Q: The target is a bacterial Mut7-C RNAse domain-containing protein: MKFMVDCMLGKLAKWLRILGFNAAYLNKAEDGELLLLARREKRVLLTKDQELLQSAAGLPSLFVESDDWQEQVTQVLDAFRLRDRAKPHSRCLGCNVELKRIPKRMARNLVTPFVFERAVSFAICPSCGRVFWPGTHFEDMDLKIGQIFRKKTEPKEKRPMTGGISRNRREG

The starting nanobody, numbered sequentially, is: QVQLQESGGGLVQAGGSLRLSCAASGNLSRFIWNGWYRQAPGKEREFVAGINRIETNYADSVKGRFTISRDNAKNTVYLQMNSLKPEDTAVYYCAALGRKDLKFYWGQGTQVTVSS

A model of the two together, with the target as the first chain:
């Protein structure tokens, strides 16, 4: 499952990528261009913009309700049943591509001796060549991931994946 | 076949500068990472500098004195070495990491000698 994330939701896009999900984020695209790309790439639109949703007829989408980024992530995970499909730290945050794990011996040639001696595992982005390794920022991320996975989303009427929104209980 | 050829080494007085070049066969886009290593007599090969599409990285001993760069049009990777010291004397090797195969490729090396 792939997402297209509205420009107002940059932190949601980042954290979806941290969890290993394919989340496109185009902070300079006009609405028409964004929708066209989402349709071509078969992406689910994530937005807080009601007008963009109205323009997205026929495109799978989710209205992101909260202003809190952790609640936003929780909503997406529960709406699309993604909690058991997360692969934390498996995707390049900048390029939005899957990382490739590399042997530690290979990393000796790619990082400083300080990093090499302290880190136990490494991955590389095949697009940009950036090397990733567990460190204190991964520990902070893992704490937040744990907080997200302990949260439960309250049942809501507007769930994604209802084509034509036929399952809505309310007249709008 | 991947071929890397260093040039620009030589003898220089302490405080001087040299620019090393690494000419690659084919297009530099075939590599996701390029770097420079050095090996002094009786020592192990050590990392000097590396570059990918978004950032550069340096050994502490050369930070502020050396600069790595790429010229995609010329398929060449450079190492600008300033404020050279006698301890920079070594054979310098360029290296590259293949984008598709994730294998390292090495040049034959070029000698840099820094005299007092």
């Amino acid at each position: 499952m792939k997402f297209m994330v509205d420009c107002m939701l940059g932190k949601l896009a980042k954290w979806l990528r941290i969890l290993g999900f394919n989340a496109a984020y185009l902070n300079k695209a006009e609405d028409g261009e964004l929708l066209l790309l989402a349709r071509r790439e078969k992406r689910v639109l994530l937005t807080k913009d009601q007008e963009l949703l109205q323009s997205a007829a026929g495109l799978p989408s989710l209205f992101v309700e909260s202003d809190d980024w952790q609640e936003q992530v929780t909503q997406v995970l529960d709406a699309f049943r993604l909690r058991d499909r997360a692969k934390p730290h498996s995707r390049c945050l900048g390029c939005n591509v899957e990382l490739k794990r590399i042997p530690k011996r290979m990393a000796r040639n790619l990082v400083t001796p300080f990093v090499f001696e302290r880190a136990v595992s490494f991955a590389i982005c095949p697009s940009c060549g950036r090397v990733f390794w567990p460190g204190t920022h991964f520990e902070d991320m893992d704490l937040k991931i744990g907080q997200i996975f302990r949260k439960k989303t309250e049942p809501k009427e507007k769930r994604p994946m209802t084509g034509g929104i036929s399952r809505n209980r309310r007249e709008g | 076949q991947v071929q890397l050829q260093e040039s620009g080494g030589g003898l220089v007085q302490a405080g001087g500068s040299l620019r090393l070049s690494c000419a690659a066969s084919g297009n530099l886009s075939r590599f996701i990472w390029n770097g420079w290593y050095r090996q002094a007599p009786g020592k192990e090969r050590e990392f000097v500098a590396g570059i990918n599409r978004i950032e550069t990285n340096y050994a502490d001993s050369v930070k502020g004195r050396f600069t790595i760069s790429r010229d995609n049009a010329k398929n060449t990777v450079y190492l600008q070495m300033n404020s050279l010291k006698p301890e920079d004397t070594a054979v310098y090797y360029c290296a590259a990491l293949g984008r598709k195969d994730l294998k390292f490729y090495w040049g034959q090396g070029t000698q840099v000698t820094v005299s007092s």

A: All structures and binding outcomes here are predictions, with no experimental measurements behind them.

Q: The binder's E55 in CDR2 grazes target R130, and its L97 in CDR3 rests on target L110. Is E55W with L97W predicted to enhance affinity, reduce it or be neutral?

A: Reduce it greatly, so the starting design remains the current lead. No reliable pose emerges. Tryptophan may crowd position 97, while position 55 loses a charge complementary to arginine.

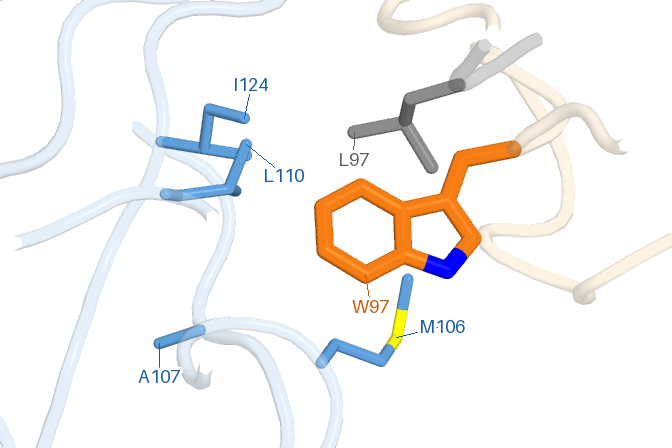
L97W beside target M106, A107, L110 and I124, with the old side chain gray, the new orange and target residues blue. Each close-up shows one of several predicted models, with close polar atoms joined by dashes; the text counts only contacts that most of the models share.

Q: N34 in CDR1 has no steady contact, and I54 lies against target C128 and R130. Would N34F with I54V make modelled binding worse or better?

A: Better, and both carry forward. V54 keeps both contacts and F34 makes no lasting ones, while binder R99 loses its hydrogen bonds to the backbone of target P126 and S127. The contacts don't explain the gain.

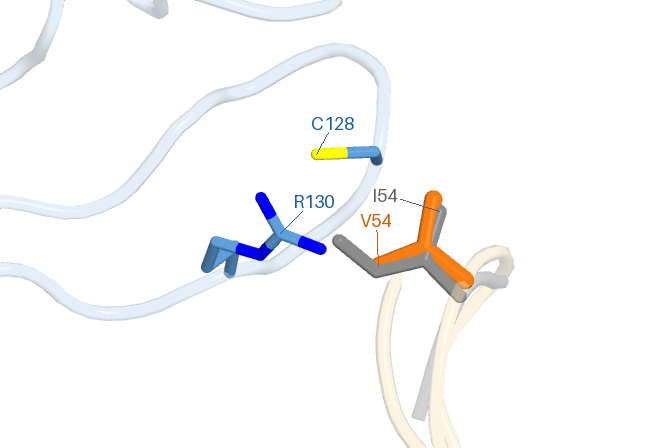
I54V beside target C128 and R130.

Q: W33 touches target L110, and R53 presses on target C128, sharing a backbone hydrogen bond. With W33M and R53N, is predicted binding tightened or loosened?

A: Loosened, by the look of it. M33 still meets L110, but N53 trades C128 for a hydrogen bond to target S127's backbone. Binder N52, R99 and W106 gain contacts, which perhaps cannot replace the backbone pairing.

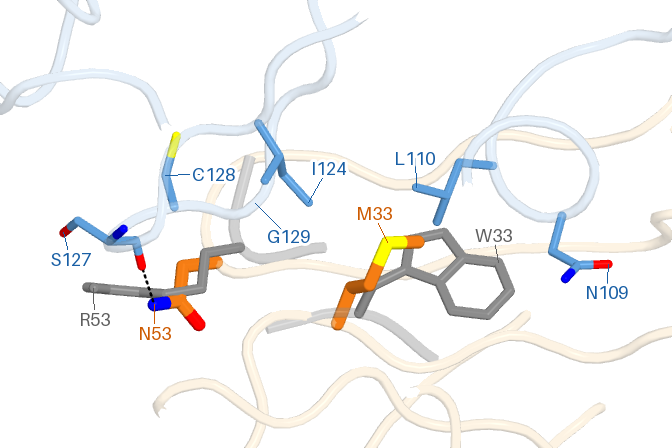
R53N and W33M near target L110, S127 and C128.

Q: L97 touches target L110, and L102 touches target K100. Is computed binding stronger or weaker with L97M and L102F?

A: Weaker. F102 adds target M106 and I124, but M97 only brushes M106, L110 and I124, and binder I32 loses target G129. Reaching more residues may come at the cost of a snug fit.

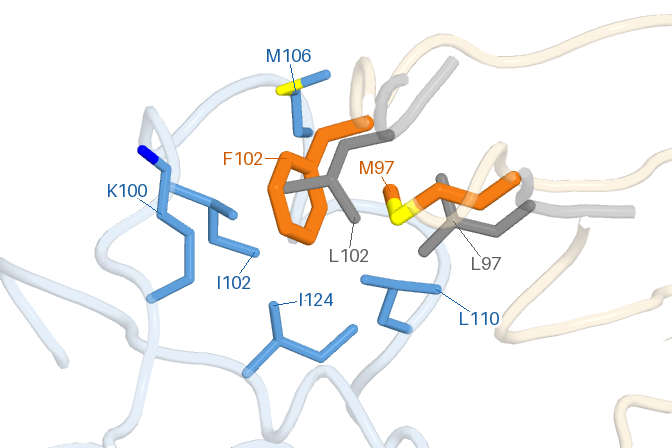
L102F and L97M near target K100, M106, L110 and I124.

Q: I32 nestles against target I124, P126 and G129, while R99 skims P126. Do I32M and R99W help or harm predicted binding?

A: They harm it badly, leaving no dependable pose. Flexible methionine may fit less well than branched isoleucine, or tryptophan may be too bulky.

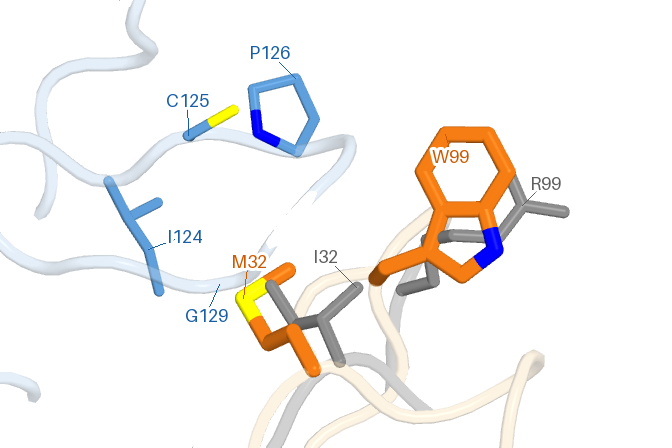
I32M and R99W near target I124, P126 and G129.

Q: N57 lightly touches target L110 and T112. How does N57Q, with I32E at the I124 patch, compare with the current lead in predicted affinity?

A: It falls far short, with no settled pose. Burying a charge against a nonpolar patch is a plausible cause, though N57Q may contribute.

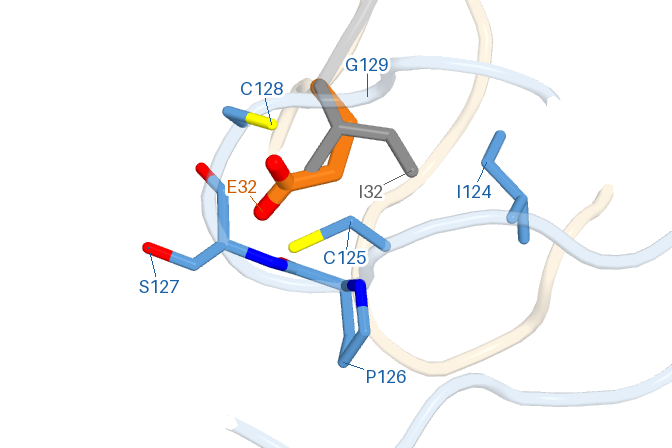
I32E overlaid on the lead's pose, near target I124, P126 and G129.

Q: I32N changes that same contact, and L102T changes the leucine on target K100. Is the pair predicted to enhance affinity, reduce it or be neutral?

A: Reduce it sharply, and the binder's placement is uncertain. Both changes swap hydrocarbon for polar groups, probably weakening the packing.

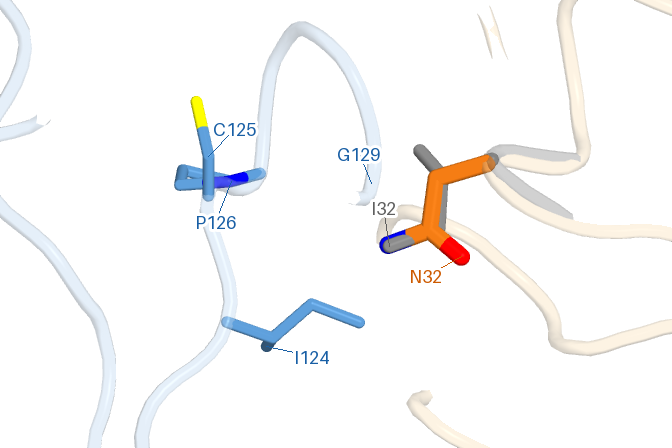
I32N overlaid on the lead's pose, near target I124, P126 and G129.

Q: F104 lies across target M106, N109 and L110. Would F104T, with I32Y at the I124 patch, make modelled binding worse or better?

A: Much worse, without a convincing pose. Tyrosine may overfill one site while threonine leaves the target's helix uncovered at the other.

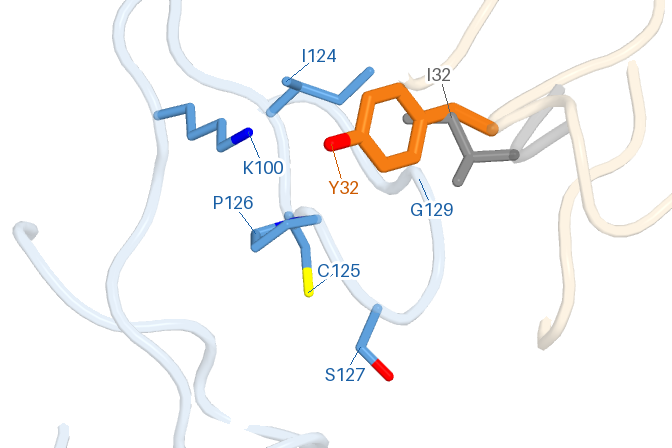
I32Y near target I124, P126 and G129.

Q: With I32V at that patch, and W33A removing the ring on target L110, is predicted binding tightened or loosened?

A: Seemingly neither, so the current lead stays. V32 keeps target P126 and G129 but loses I124, and A33 has no steady contact. Valine probably preserves enough of isoleucine's branched shape, and the tryptophan appears dispensable.

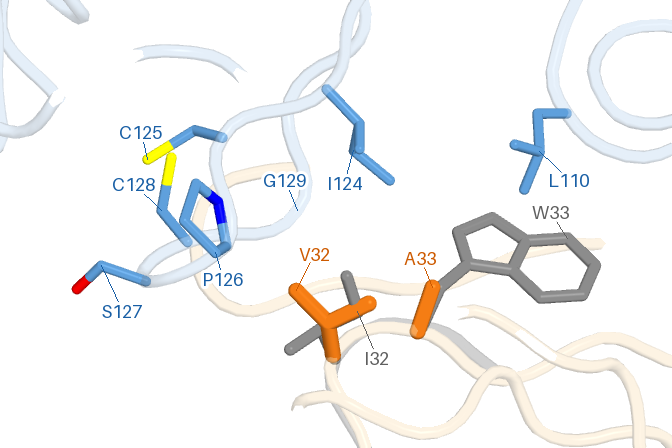
I32V and W33A near target L110, I124, P126 and G129.

Q: R53 pairs with target C128, and F104 covers the helix around target N109. Is computed binding stronger or weaker with R53G and F104L?

A: Far weaker, and no trustworthy pose appears. Glycine removes side-chain packing and may slacken CDR2, while leucine lacks phenylalanine's broad, flat face.

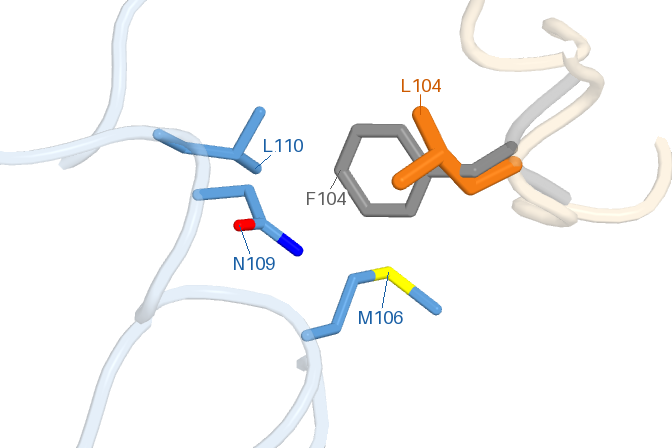
F104L beside target M106, N109 and L110.

Q: N52 touches target C128 and G129 and hydrogen-bonds to G129's backbone, while L102 meets target K100. Do N52D and L102F help or harm predicted binding?

A: They harm it severely, leaving the pose unresolved. F102 kept a pose in an earlier round, so suspicion falls on aspartate, which lacks asparagine's hydrogen-bond donor.

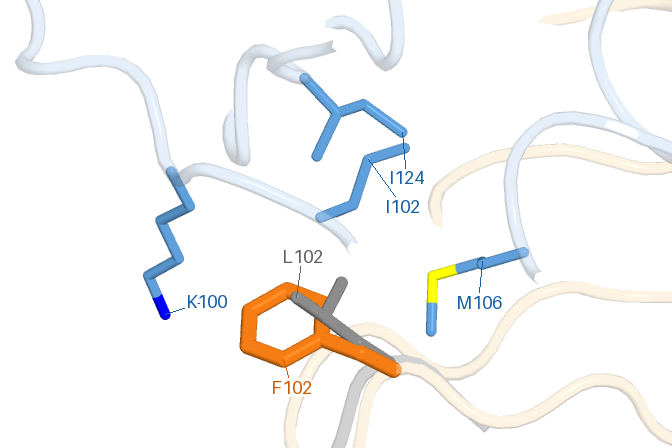
L102F overlaid on the lead's pose, near target K100, I102, M106 and I124.

Q: L97R and L102A replace the leucines on target L110 and K100, respectively. How does predicted affinity compare with the current lead's?

A: It falls well below, with no reliable pose. Arginine brings charge to a greasy surface, and alanine is probably too short to pack.

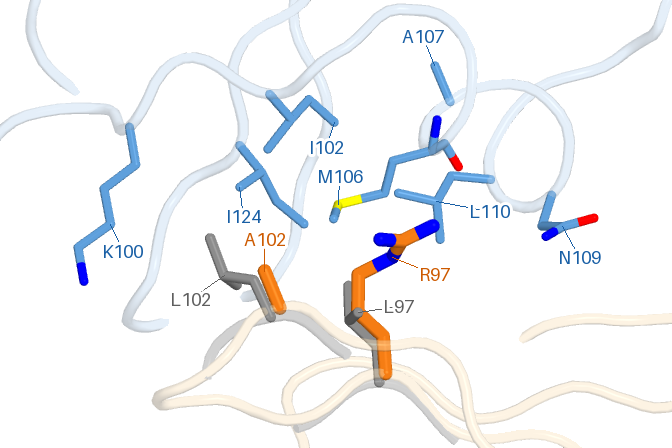
L97R and L102A overlaid on the lead's pose, near target K100, M106 and L110.

Q: S29 has no steady contact, and W33 touches target L110. Is S29L with W33F predicted to enhance affinity, reduce it or be neutral?

A: Enhance it, giving a new lead. F33 keeps L110, and L29 makes no lasting contact. Binder F47 gains target T112, W106 gains target N109, and R99 bonds to target P126's backbone again. The smaller ring may let the binder settle closer, though neither change is tested alone.

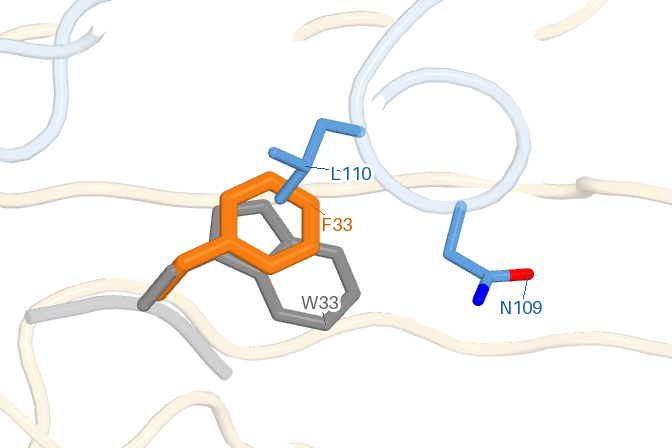
W33F beside target N109 and L110.

Q: Neither R30 in CDR1 nor G98 in CDR3 touches the target steadily. Would R30I with G98R make modelled binding worse or better?

A: Better, and both join the current lead. Neither new residue makes steady contact, but binder L97 gains target M106, and R99 trades its hydrogen bond to target P126 for packing. The effect may be indirect, through loop shape.

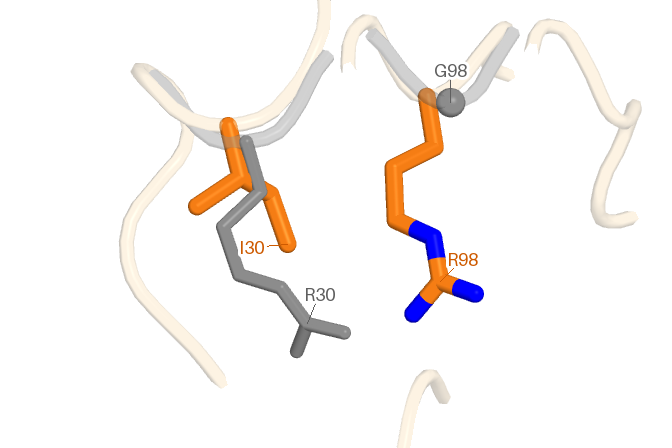
R30I and G98R, with no target residue near enough to draw.

Q: I32 still meets target I124, P126 and G129, and F104 covers target M106, N109 and L110. With I32F and F104I, is predicted binding tightened or loosened?

A: Greatly loosened, it seems, with no clear pose. Swapping the branched and aromatic shapes preserves greasiness, so fit probably matters too.

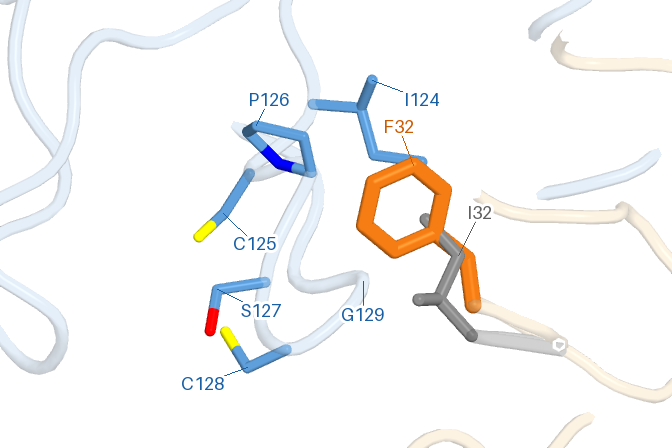
I32F overlaid on the lead's pose, near target I124, P126 and G129.

Q: L102 now touches target K100 and I124. Is computed binding stronger or weaker with L102M, plus I32S at the neighboring patch?

A: Much weaker, and the placement is uncertain. Small, polar serine probably leaves the patch uncovered, though methionine may share the blame.

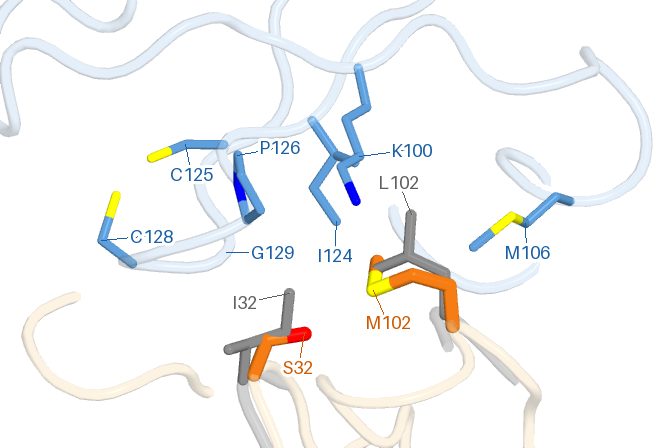
I32S and L102M overlaid on the lead's pose, near target K100, I124 and P126.

Q: V54 sits against target C128 and R130. Does V54L, with I32F at the I124 patch, help or harm predicted binding?

A: It harms it greatly, leaving no credible pose. A ring at 32 may again be too large, or position 54 may prefer the branching near the backbone that valine and isoleucine share.

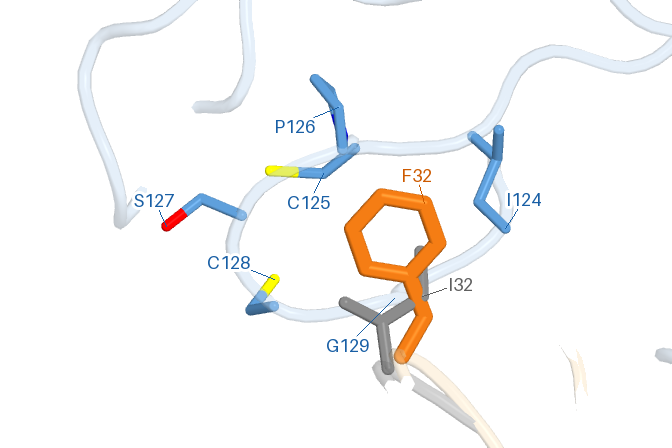
I32F overlaid on the lead's pose, beside target I124, P126 and G129.

Q: F33 touches target L110, and A59 has no steady contact. How does F33D with A59F compare with the current lead in predicted affinity?

A: It falls far short, without a settled pose. Since alanine was tolerated at 33, a charge beside leucine is a likelier problem than the lost ring, though F59 could also interfere.

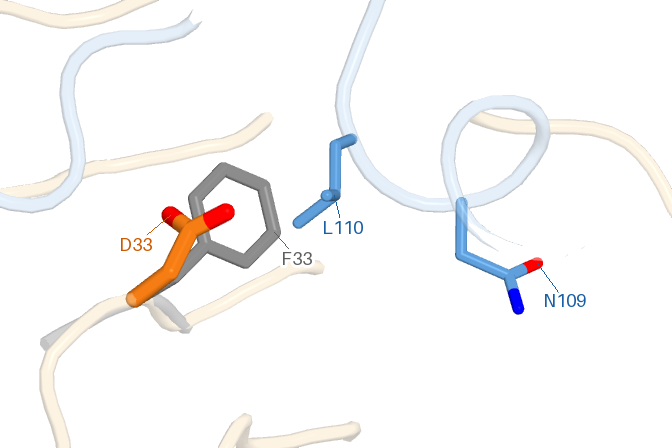
F33D overlaid on the lead's pose, beside target N109 and L110.

Q: Which design is best overall?

A: The one carrying S29L, R30I, W33F, N34F, I54V and G98R, with a confidently modelled interface and far better predicted binding than the start: QVQLQESGGGLVQAGGSLRLSCAASGNLLIFIFFGWYRQAPGKEREFVAGINRVETNYADSVKGRFTISRDNAKNTVYLQMNSLKPEDTAVYYCAALRRKDLKFYWGQGTQVTVSS

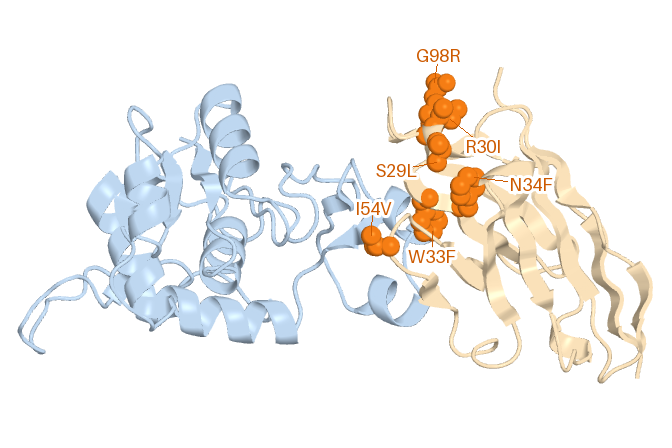
The final complex, with the target pale blue, the binder pale orange and changed side chains as orange spheres.

Q: What does this target want from a binder?

A: The predictions favor close, mostly nonpolar packing on two areas. At the target's helix, binder F104 spans M106, N109 and L110, flanked by L97 and an uncharged residue at 33, with phenylalanine in the best design. Framework Y37 hydrogen-bonds to target N109's backbone, supported by W106 on N109 and F47 on V111 and T112.

Along target I124 to R130, they favor a compact, branched, nonpolar residue at binder position 32, valine or isoleucine at 54, and L102 bridging target K100 and I124. Binder N52 and R53 hydrogen-bond to the target's backbone, and E55 forms a salt bridge with target R130.

They disfavor rings or polar groups at 32, charges at 33, 52 or 97, and losing the ring at 104. Because every change comes paired with another, these preferences remain inferences.